# Nanobody variants against an HPr(Ser) kinase/phosphorylase N-terminal domain-containing protein

Target sequence, from Dictyoglomus: MKAREIVALINGEVLAGEHLLDEIDIKRGFSADLMSDVLSLVECKNKDVVLITGITNPQIIRTAEMLDIPMVIVARGKIVPEETINLAKEKNIVLVRTKHIVFVVSGILYKNGIEGAVRIKGEGTNS

Starting nanobody (VHH) sequence: QVQLVESGGGLVQAGGSLRLSCAASGFDSSYPVMAWFRRAPGKEREFVAYIFWSSGVTEYTDSVKGRFTISRDHAKNTVSLQMNSLRPEDTAVYYCAKSPNIDEDDYAYWGQGTRVTVSA

In silico complex, binder last:
């Protein structure tokens, strides 16, 4: 699913990376509200992953860049600091805001064929 | 500028089938959602089905699930609605529309409509 179609599904507001909306293909999703959970991704290459989070500080963008995550969805209509937006623009990461809570975003994406990105360490090592 | 032209409406008996077509002039990736709406006499316009242009992901209103199929043809730049097992309550003017999202209030481009009449 293209990032543009995900934005359409969640009625999202694009904050950064509008020029990438037709370039990025998403197949997997990962939802986390704690930075430690985001860092639990065991793979360093997640180019088809969308991160769904309530985290709005710039560290979420730095972590996404480190993990090769191309798209971040901020849930619950939270105010996103300009520093976070500017970093996402600089790093070519699609940053989207939605009024939906994390569970609803995750449910919408699962209903439409997006799979889970990662299991907790020690599970799904052969998936 | 995108223009939408519906065709395929007509009179059909209950239990019959019709295929509606919507030809689009031009392409704009900002409008990835294509949909059919309908308006019965004296009623508000209602959502029927949408399709995402690229992925082909679809959704239907409950009253048409299993009877109607929305599809798209990239080569012809068209969206179609195959309507099977038609009922008198399906009688309406059917409109093709395009949107940046799935919100029923955000559809930006509309056709003029094609009339479907289902006789008992």
């Amino acid at each position: 699913m293209k990032a543009r179609e995900i934005v359409a599904l969640i009625n999202g507001e694009v904050l950064a990376g509008e020029h990438l909306l037709d370039e990025i293909d998403i197949k997997r999703g990962f939802s986390a509200d704690l930075m430690s959970d985001v860092l639990s991704l065991v793979e360093c290459k997640n180019k088809d992953v969308v991160l769904i989070t309530g985290i709005t500080n710039p560290q979420i963008i730095r972590t996404a860049e480190m993990l090769d995550i191309p798209m971040v969805i901020v849930a619950r209509g939270k105010i996103v600091p300009e520093e976070t937006i500017n970093l996402a623009k600089e790093k070519n990461i699609v940053l989207v805001r939605t009024k939906h809570i994390v569970f609803v975003v995750s449910g919408i994406l699962y209903k439409n064929g997006i799979e889970g990105a990662v299991r907790i360490k020690g599970e799904g090592t052969n998936s | 500028q995108v223009q939408l032209v519906e065709s395929g409406g007509g009179l059909v008996q209950a239990g019959g089938s019709l295929r509606l077509s919507c030809a689009a002039s031009g392409f704009d990736s900002s409008y990835p959602v294509m949909a059919w709406f309908r308006r019965a006499p004296g009623k508000e316009r209602e959502f029927v089905a949408y399709i995402f242009w690229s992925s082909g992901v679809t959704e239907y209103t409950d009253s048409v699930k299993g009877r109607f199929t929305i599809s798209r043809d990239h080569a012809k730049n068209t969206v179609s609605l195959q309507m099977n097992s038609l009922r008198p309550e399906d009688t309406a003017v059917y409109y093709c529309a395009k949107s940046p999202n799935i919100d029923e209030d955000d559809y930006a481009y509309w056709g003029q409509g094609t009339r479907v009449t289902v006789s008992a």

The site on the target comprised the helical residues Arg4, Glu5, Ala8, Leu9, Asp22, Lys111 and Asn112 and the loop residues Met1, Lys2 and Asn11. Numbering runs sequentially along each chain, without an antibody scheme. All structures and outcomes were predicted by computation, and none was checked by experiment.

In the starting nanobody's CDR1, Ser29 hydrogen-bonded to target Arg4 and Asp22, and Pro32 rested against that arginine. In CDR2, Phe52 covered target Glu5, Ala8 and Leu9, Ser54 and Ser55 hydrogen-bonded to target Glu5, Val57 touched target Met1, and Glu59 formed a salt bridge with target Lys111. In CDR3, Asn101 met target Ala8 and Asn11, and Ile102 met target Ala8 and Leu9. All mutations were in the nanobody.

## CDR2 and its neighbours around target Glu5

In round 1, the predicted binding outcome for S55Y, compared with the starting design, was a loss. Ser55 had hydrogen-bonded to target Glu5 through both its backbone and its hydroxyl, whereas the variant could not be placed reliably. Tyrosine carries its hydroxyl at the end of a large ring, probably too far out to grip the same glutamate. The start remained the running best.

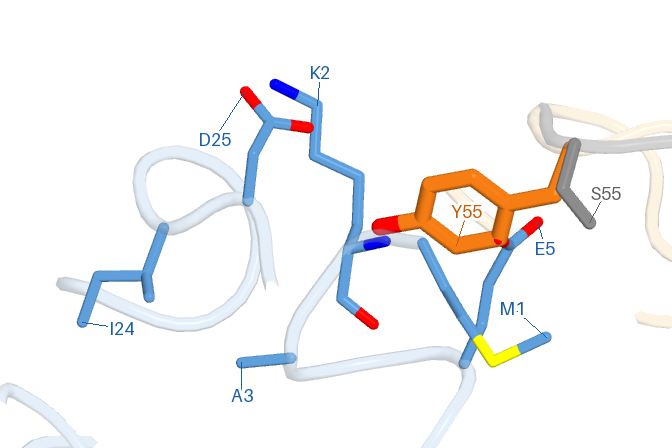
S55Y laid onto the earlier pose near target Met1, Lys2 and Glu5, with the old side chain gray, the new one orange and target residues blue. Each close-up shows one of several predicted models, with close polar atoms joined by dashes; the text follows the consensus of the predictions, so the two can differ.

In round 2, incorporating S30Q, F52L and I102V was predicted to boost affinity greatly. Leu52 kept the packing against target Glu5 and Leu9 but gave up the phenylalanine's contact with Ala8. Val102, like isoleucine, lay against target Leu9 and formed a backbone-to-backbone hydrogen bond with Ala8, while Gln30, like serine, only grazed target Arg4. Elsewhere, nanobody Trp53 gained a backbone hydrogen bond to target Glu5, and Val57 now lay against target Asn112.

The smaller hydrophobic side chains may have let the loops settle more closely on the helix, although this round isolated none of the mutations. All three were carried forward.

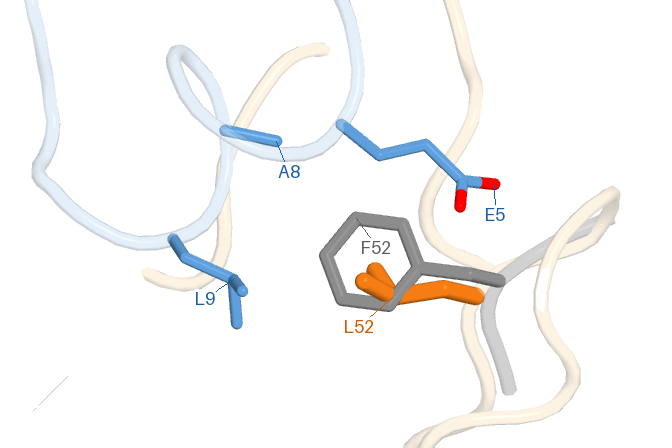
F52L beside target Glu5, Ala8 and Leu9.

Against the new running best, S54N, V57L and V102I in round 3 likely lost on binding by a wide margin. Ser54 had made a backbone hydrogen bond to target Glu5, and the two valines had packed against target Asn112 and Leu9. No dependable complex emerged for the variant. Each replacement was larger, so crowding was plausible, but its source could not be assigned.

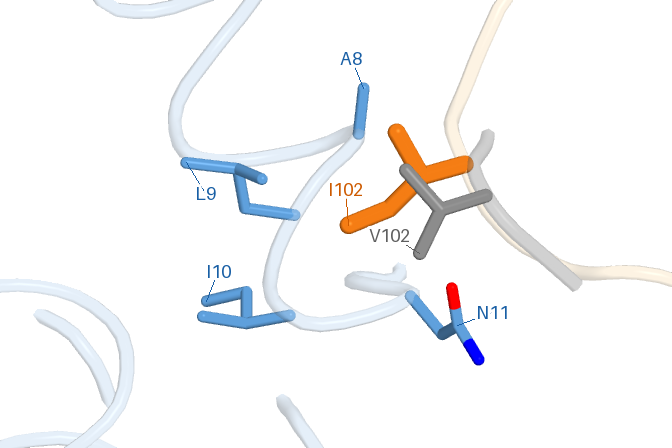
V102I laid onto the earlier pose beside target Ala8, Leu9 and Asn11.

The round 4 variant, with P32H, S55K and V57L, was predicted to bind the target far more weakly. The original residues had met target Arg4, Glu5 and Asn112, respectively, and the new contacts were uncertain. Lysine might seem a natural partner for glutamate, but its long, flexible chain may have been a poor substitute for serine's short-range hydrogen bond.

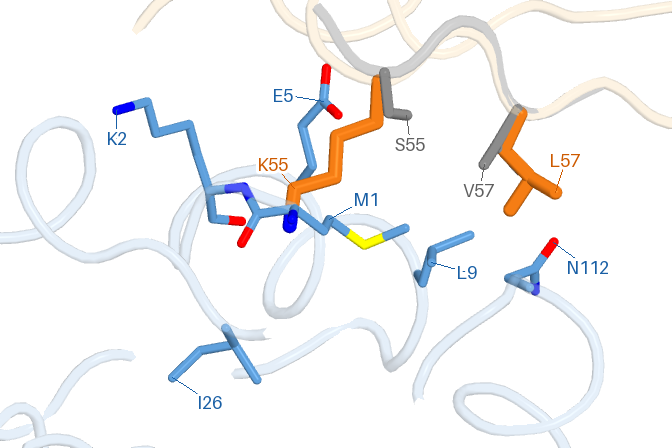
S55K and V57L superimposed on the earlier pose near target Met1, Glu5, Leu9 and Asn112.

For S55D, P100M and D103G in round 5, the computed outcome relative to the running best was a large loss. No binding mode stood out. Aspartate at position 55 would have put a negative charge where serine had bonded to target Glu5, suggesting repulsion. Pro100 and Asp103 had only brushed target Ala8 and Asn11, but removing a proline and adding a glycine could also have loosened CDR3.

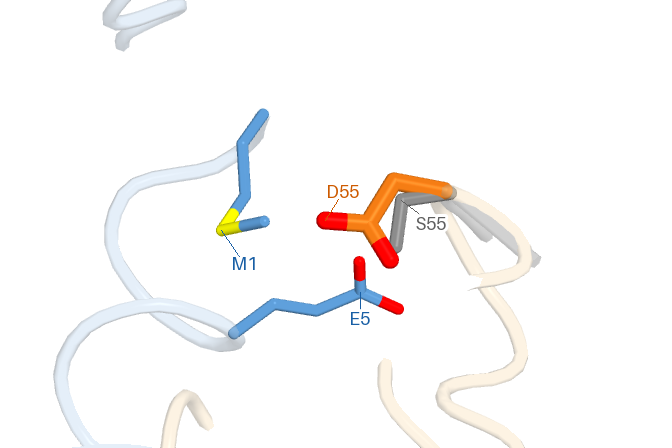
S55D laid onto the earlier pose beside target Met1 and Glu5.

In round 6, introducing Y50M, W53A and S54H was expected to reduce affinity sharply. Tyr50 had made slight contact with target Leu9, while Trp53 and Ser54 had bonded to target Glu5 through their backbones. The variant's placement was unresolved. Backbone bonds need no particular side chain, but they depend on loop shape, which these mutations may have altered.

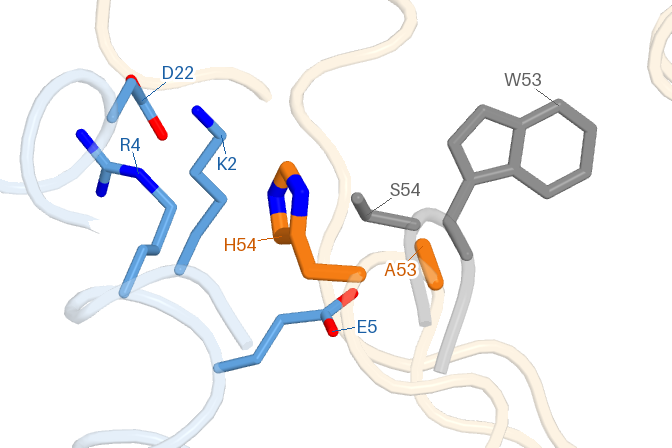
S54H and W53A superimposed on the earlier pose near target Lys2, Arg4, Glu5 and Asp22.

## The charged patch of target Arg4, Glu5 and Asp22

Against the running best, S29E in round 7 likely lost heavily on binding. Ser29 had linked two target residues, bonding to Arg4 through its backbone and to Asp22 through its hydroxyl. With glutamate, no convincing arrangement was found. A carboxylate cannot replace the hydroxyl as a donor, and it probably repelled target Asp22 despite the nearby arginine.

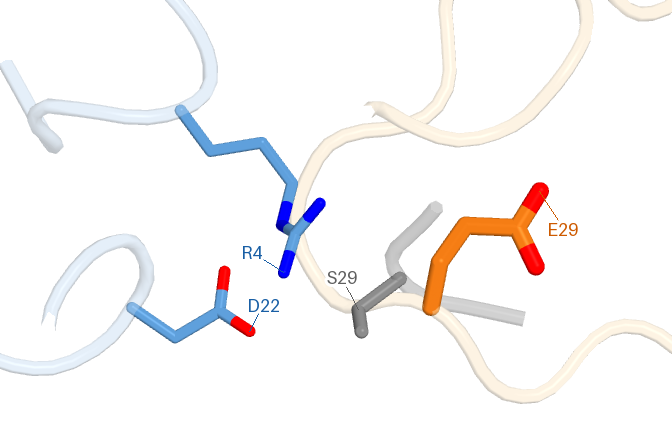
S29E laid onto the earlier pose beside target Arg4 and Asp22.

All told, the W53N, S55H and D103N variant of round 8 was modelled as binding much more weakly. Trp53 and Ser55 had both bonded to target Glu5, whereas Asp103 had scarcely reached target Asn11. The new contacts could not be trusted, but disturbance of CDR2 around the glutamate was a reasonable inference.

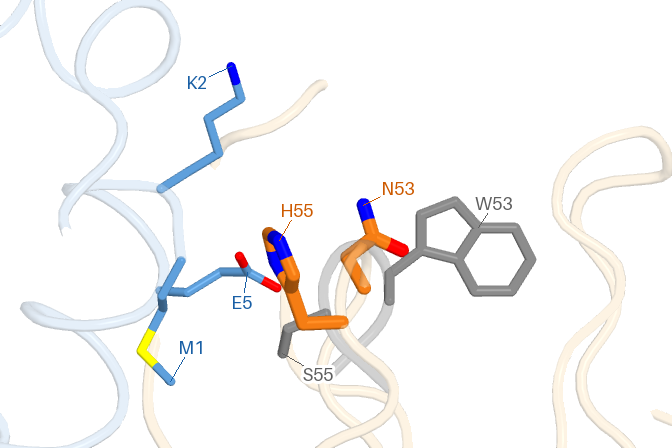
S55H and W53N near target Met1, Lys2 and Glu5.

In round 9, the predicted result of S29W, set against the running best, was a large loss. The serine's bonds to target Arg4 and Asp22 gave way to an ill-defined interface. Since a bulky neutral residue fared poorly, as the acidic one had, this position appeared to need a small hydrogen-bonding side chain.

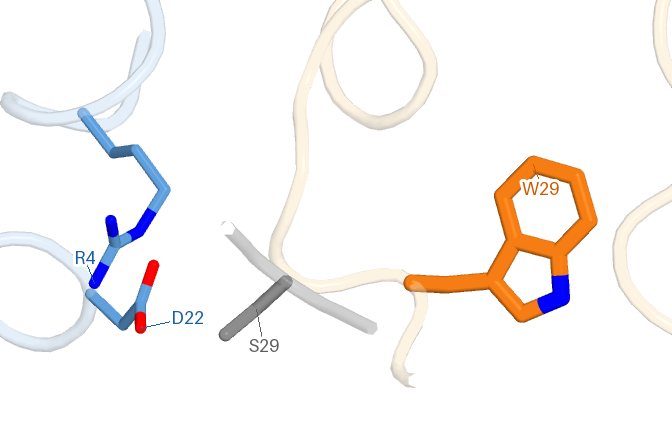
S29W superimposed on the earlier pose beside target Arg4 and Asp22.

Incorporating P32R in round 10 was predicted to reduce affinity severely. Pro32 had packed against target Arg4, and the variant had no well-supported orientation. The mutation would have brought two positive side chains together and removed a ring that restrains CDR1, either of which could account for the result.

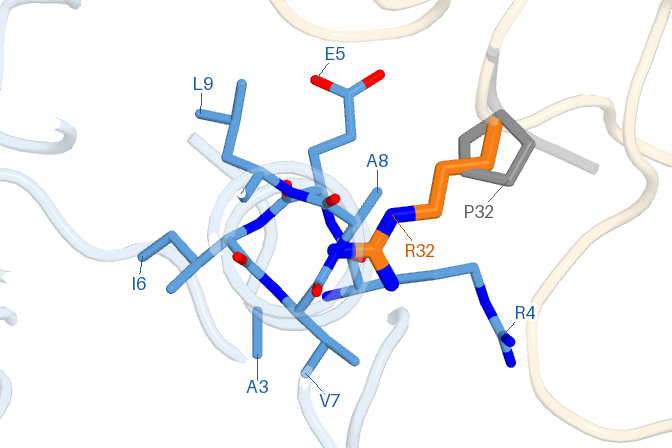
P32R laid onto the earlier pose near target Arg4, Glu5 and Ala8.

## The helix face from target Arg4 to Leu9

In round 11, V102W likely fell far behind the running best on binding. Val102 had rested on target Leu9 while its backbone bonded to that of target Ala8. The tryptophan variant could not be positioned with confidence. A bond between backbones requires a close approach, which the large indole ring probably obstructed.

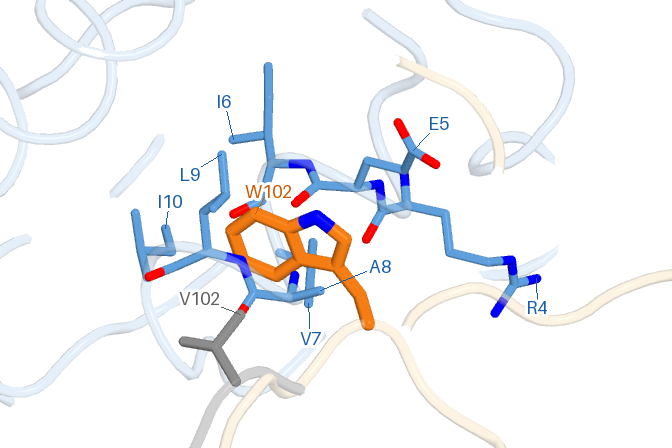
V102W superimposed on the earlier pose near target Glu5, Ala8 and Leu9.

The round 12 variant, carrying V33K, L52D and S55Y, was expected to bind far more weakly. Val33 had skimmed target Ala8, Leu52 had covered target Glu5 and Leu9, and Ser55 had bonded to that glutamate. No reliable interface replaced these contacts. Aspartate seemed ill suited to a partly hydrophobic, partly acidic surface, but S55Y had already been unfavorable alone, and the added lysine may also have contributed.

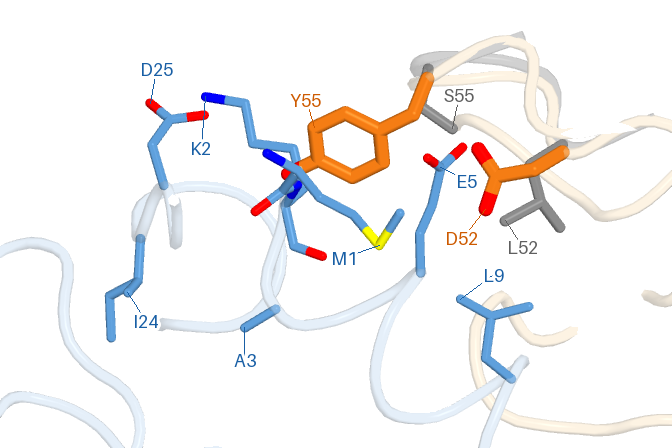
L52D and S55Y laid onto the earlier pose near target Met1, Glu5 and Leu9.

With the running best as the comparison, the computed outcome for Q30D, L52F and N101G in round 13 was a large loss. Gln30 had been marginal to target Arg4, Leu52 had lain on target Glu5 and Leu9, and Asn101 on target Ala8 and Asn11. The variant's geometry was uncertain. Glycine removed a packing side chain, and restoring phenylalanine may have hindered the seating of CDR2.

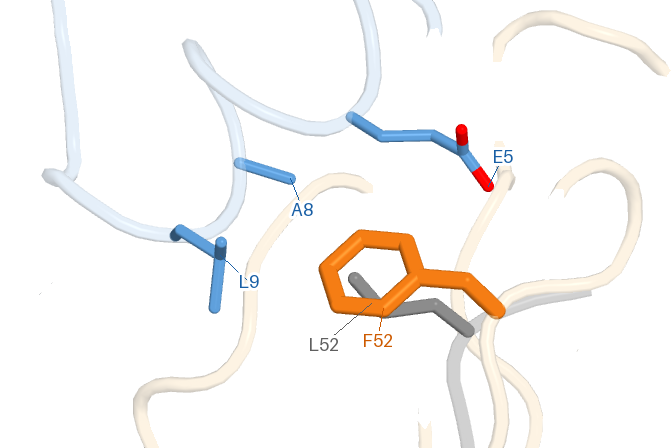
L52F beside target Glu5, Ala8 and Leu9.

In round 14, introducing Q30Y was predicted to lower affinity greatly. Gln30 had made only glancing contact with target Arg4, yet the tyrosine variant yielded no credible complex. The contacts did not explain this sensitivity.

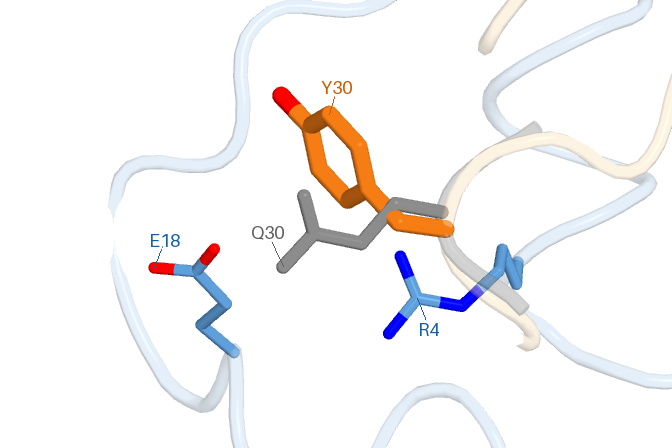
Q30Y superimposed on the earlier pose near target Arg4 and Glu18.

## CDR3 and its neighbours around target Leu9 and Asn11

Against the running best, Y50R, N101F and V102I in round 15 likely lost substantially on binding. Tyr50 had sat at the fringe of target Leu9, while Asn101 and Val102 had together covered target Ala8, Leu9 and Asn11. Where the variant would sit was unclear. Extra bulk in CDR3 or a new charge near the target leucine could have been responsible.

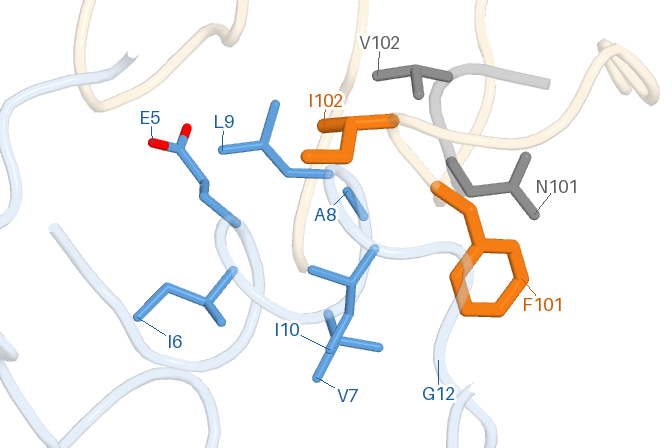
N101F and V102I laid onto the earlier pose near target Ala8, Leu9 and Ile10.

The D103N variant of round 16 was predicted to bind the target more strongly. Aspartate and asparagine both only grazed target Asn11, so the contacts at this position did not explain the gain. Removing a negative charge while keeping a similar shape may have suited the edge of the interface. The mutation was carried forward, and its effect alone suggested that the loss in round 8 arose from the accompanying CDR2 mutations.

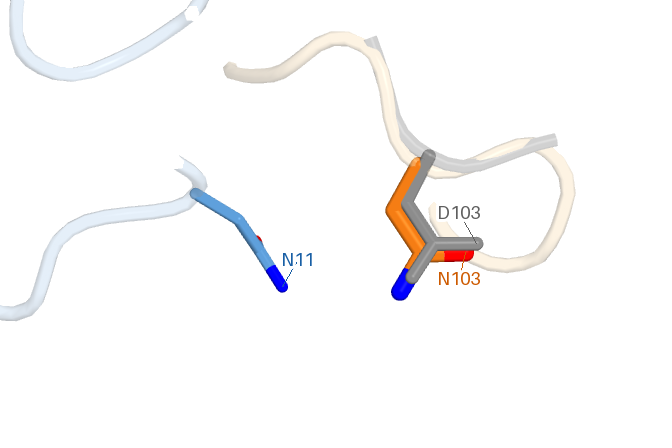
D103N beside target Asn11.

In round 17, the predicted outcome for S29W, W53Q and N103T against the updated running best was a large loss. Ser29 had bonded to target Arg4 and Asp22, Trp53 had bonded to target Glu5, and Asn103 had lightly touched target Asn11. The variant lacked a trustworthy binding mode. S29W had been very damaging alone, so little could be inferred about the other two mutations.

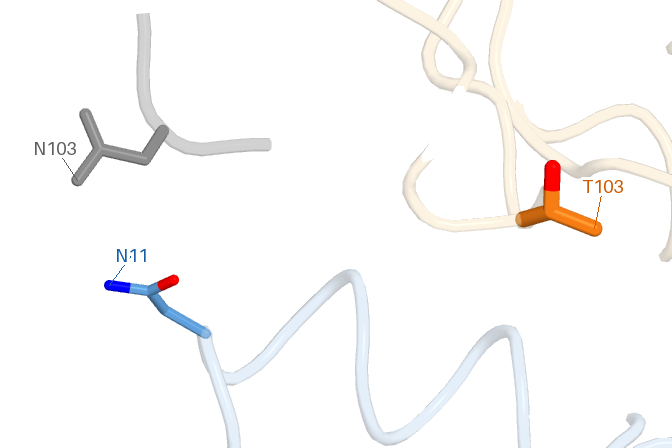
N103T superimposed on the earlier pose beside target Asn11.

Incorporating L52F, V57L and V102T in round 18 was expected to reduce affinity sharply. Phe52 added target Ala8 to that position's contacts, and Leu57 reached target Leu9 as well as Asn112. However, Thr102 lost valine's backbone bond to target Ala8 and hardly met Leu9, and nanobody Trp53 lost its bond to target Glu5. The larger CDR2 residues may have propped the loops away from the helix, while the polar threonine probably suited the target leucine less well than valine had.

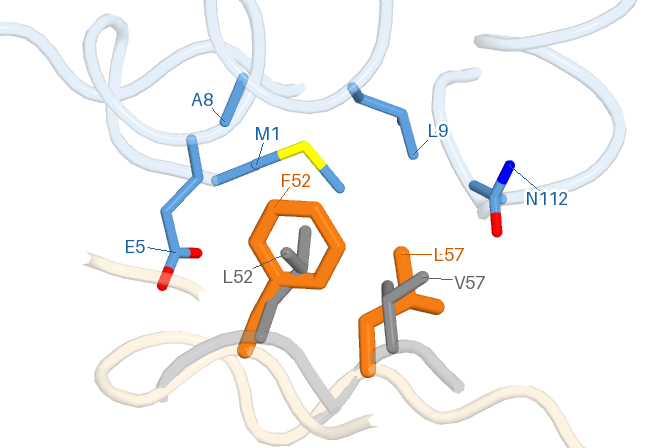
L52F and V57L near target Glu5, Ala8, Leu9 and Asn112.

## The whole interface

The best design overall came from round 16 and carried S30Q, F52L, I102V and D103N. It was predicted to bind far better than the start, and its interface was modelled with moderate confidence.

Final nanobody sequence: QVQLVESGGGLVQAGGSLRLSCAASGFDSQYPVMAWFRRAPGKEREFVAYILWSSGVTEYTDSVKGRFTISRDHAKNTVSLQMNSLRPEDTAVYYCAKSPNVNEDDYAYWGQGTRVTVSA

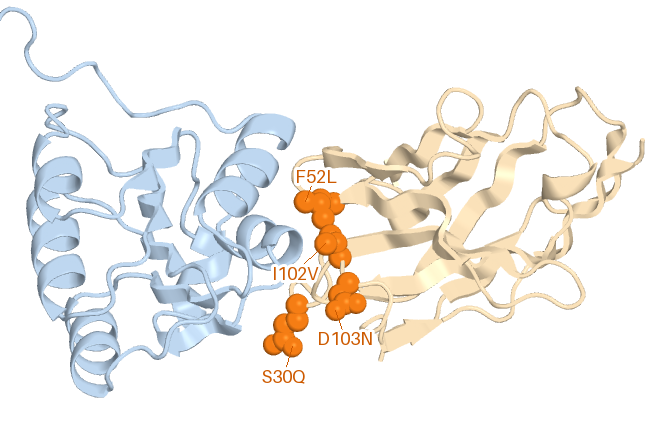
The final complex, with the target pale blue, the nanobody pale orange and side chains that differ from the start as orange spheres.

The predictions favored a nanobody whose loops lay close enough to hydrogen-bond to the target through their backbones. Trp53, Ser54 and Ser55 surrounded target Glu5, and small hydroxyl-bearing side chains were preferred at position 55 and at position 29, beside target Arg4 and Asp22. Modest hydrophobic residues supplied the packing, with Leu52 and Val102 on target Leu9, Pro32 on target Arg4 and Val57 on target Asn112. Asn101 packed against and bonded to target Asn11, and a neutral amide was favored over an acid at position 103. Glu59 retained its salt bridge to target Lys111 but was never varied.

The predictions argued against bulky aromatics at nanobody positions 29, 30, 55 and 102, and against like charges facing target Arg4, Asp22 and probably Glu5. The preference for leucine over phenylalanine at position 52 rested only on combined mutations, but it fitted the wider pattern, in which compact side chains that preserved backbone hydrogen bonds fared better than larger ones.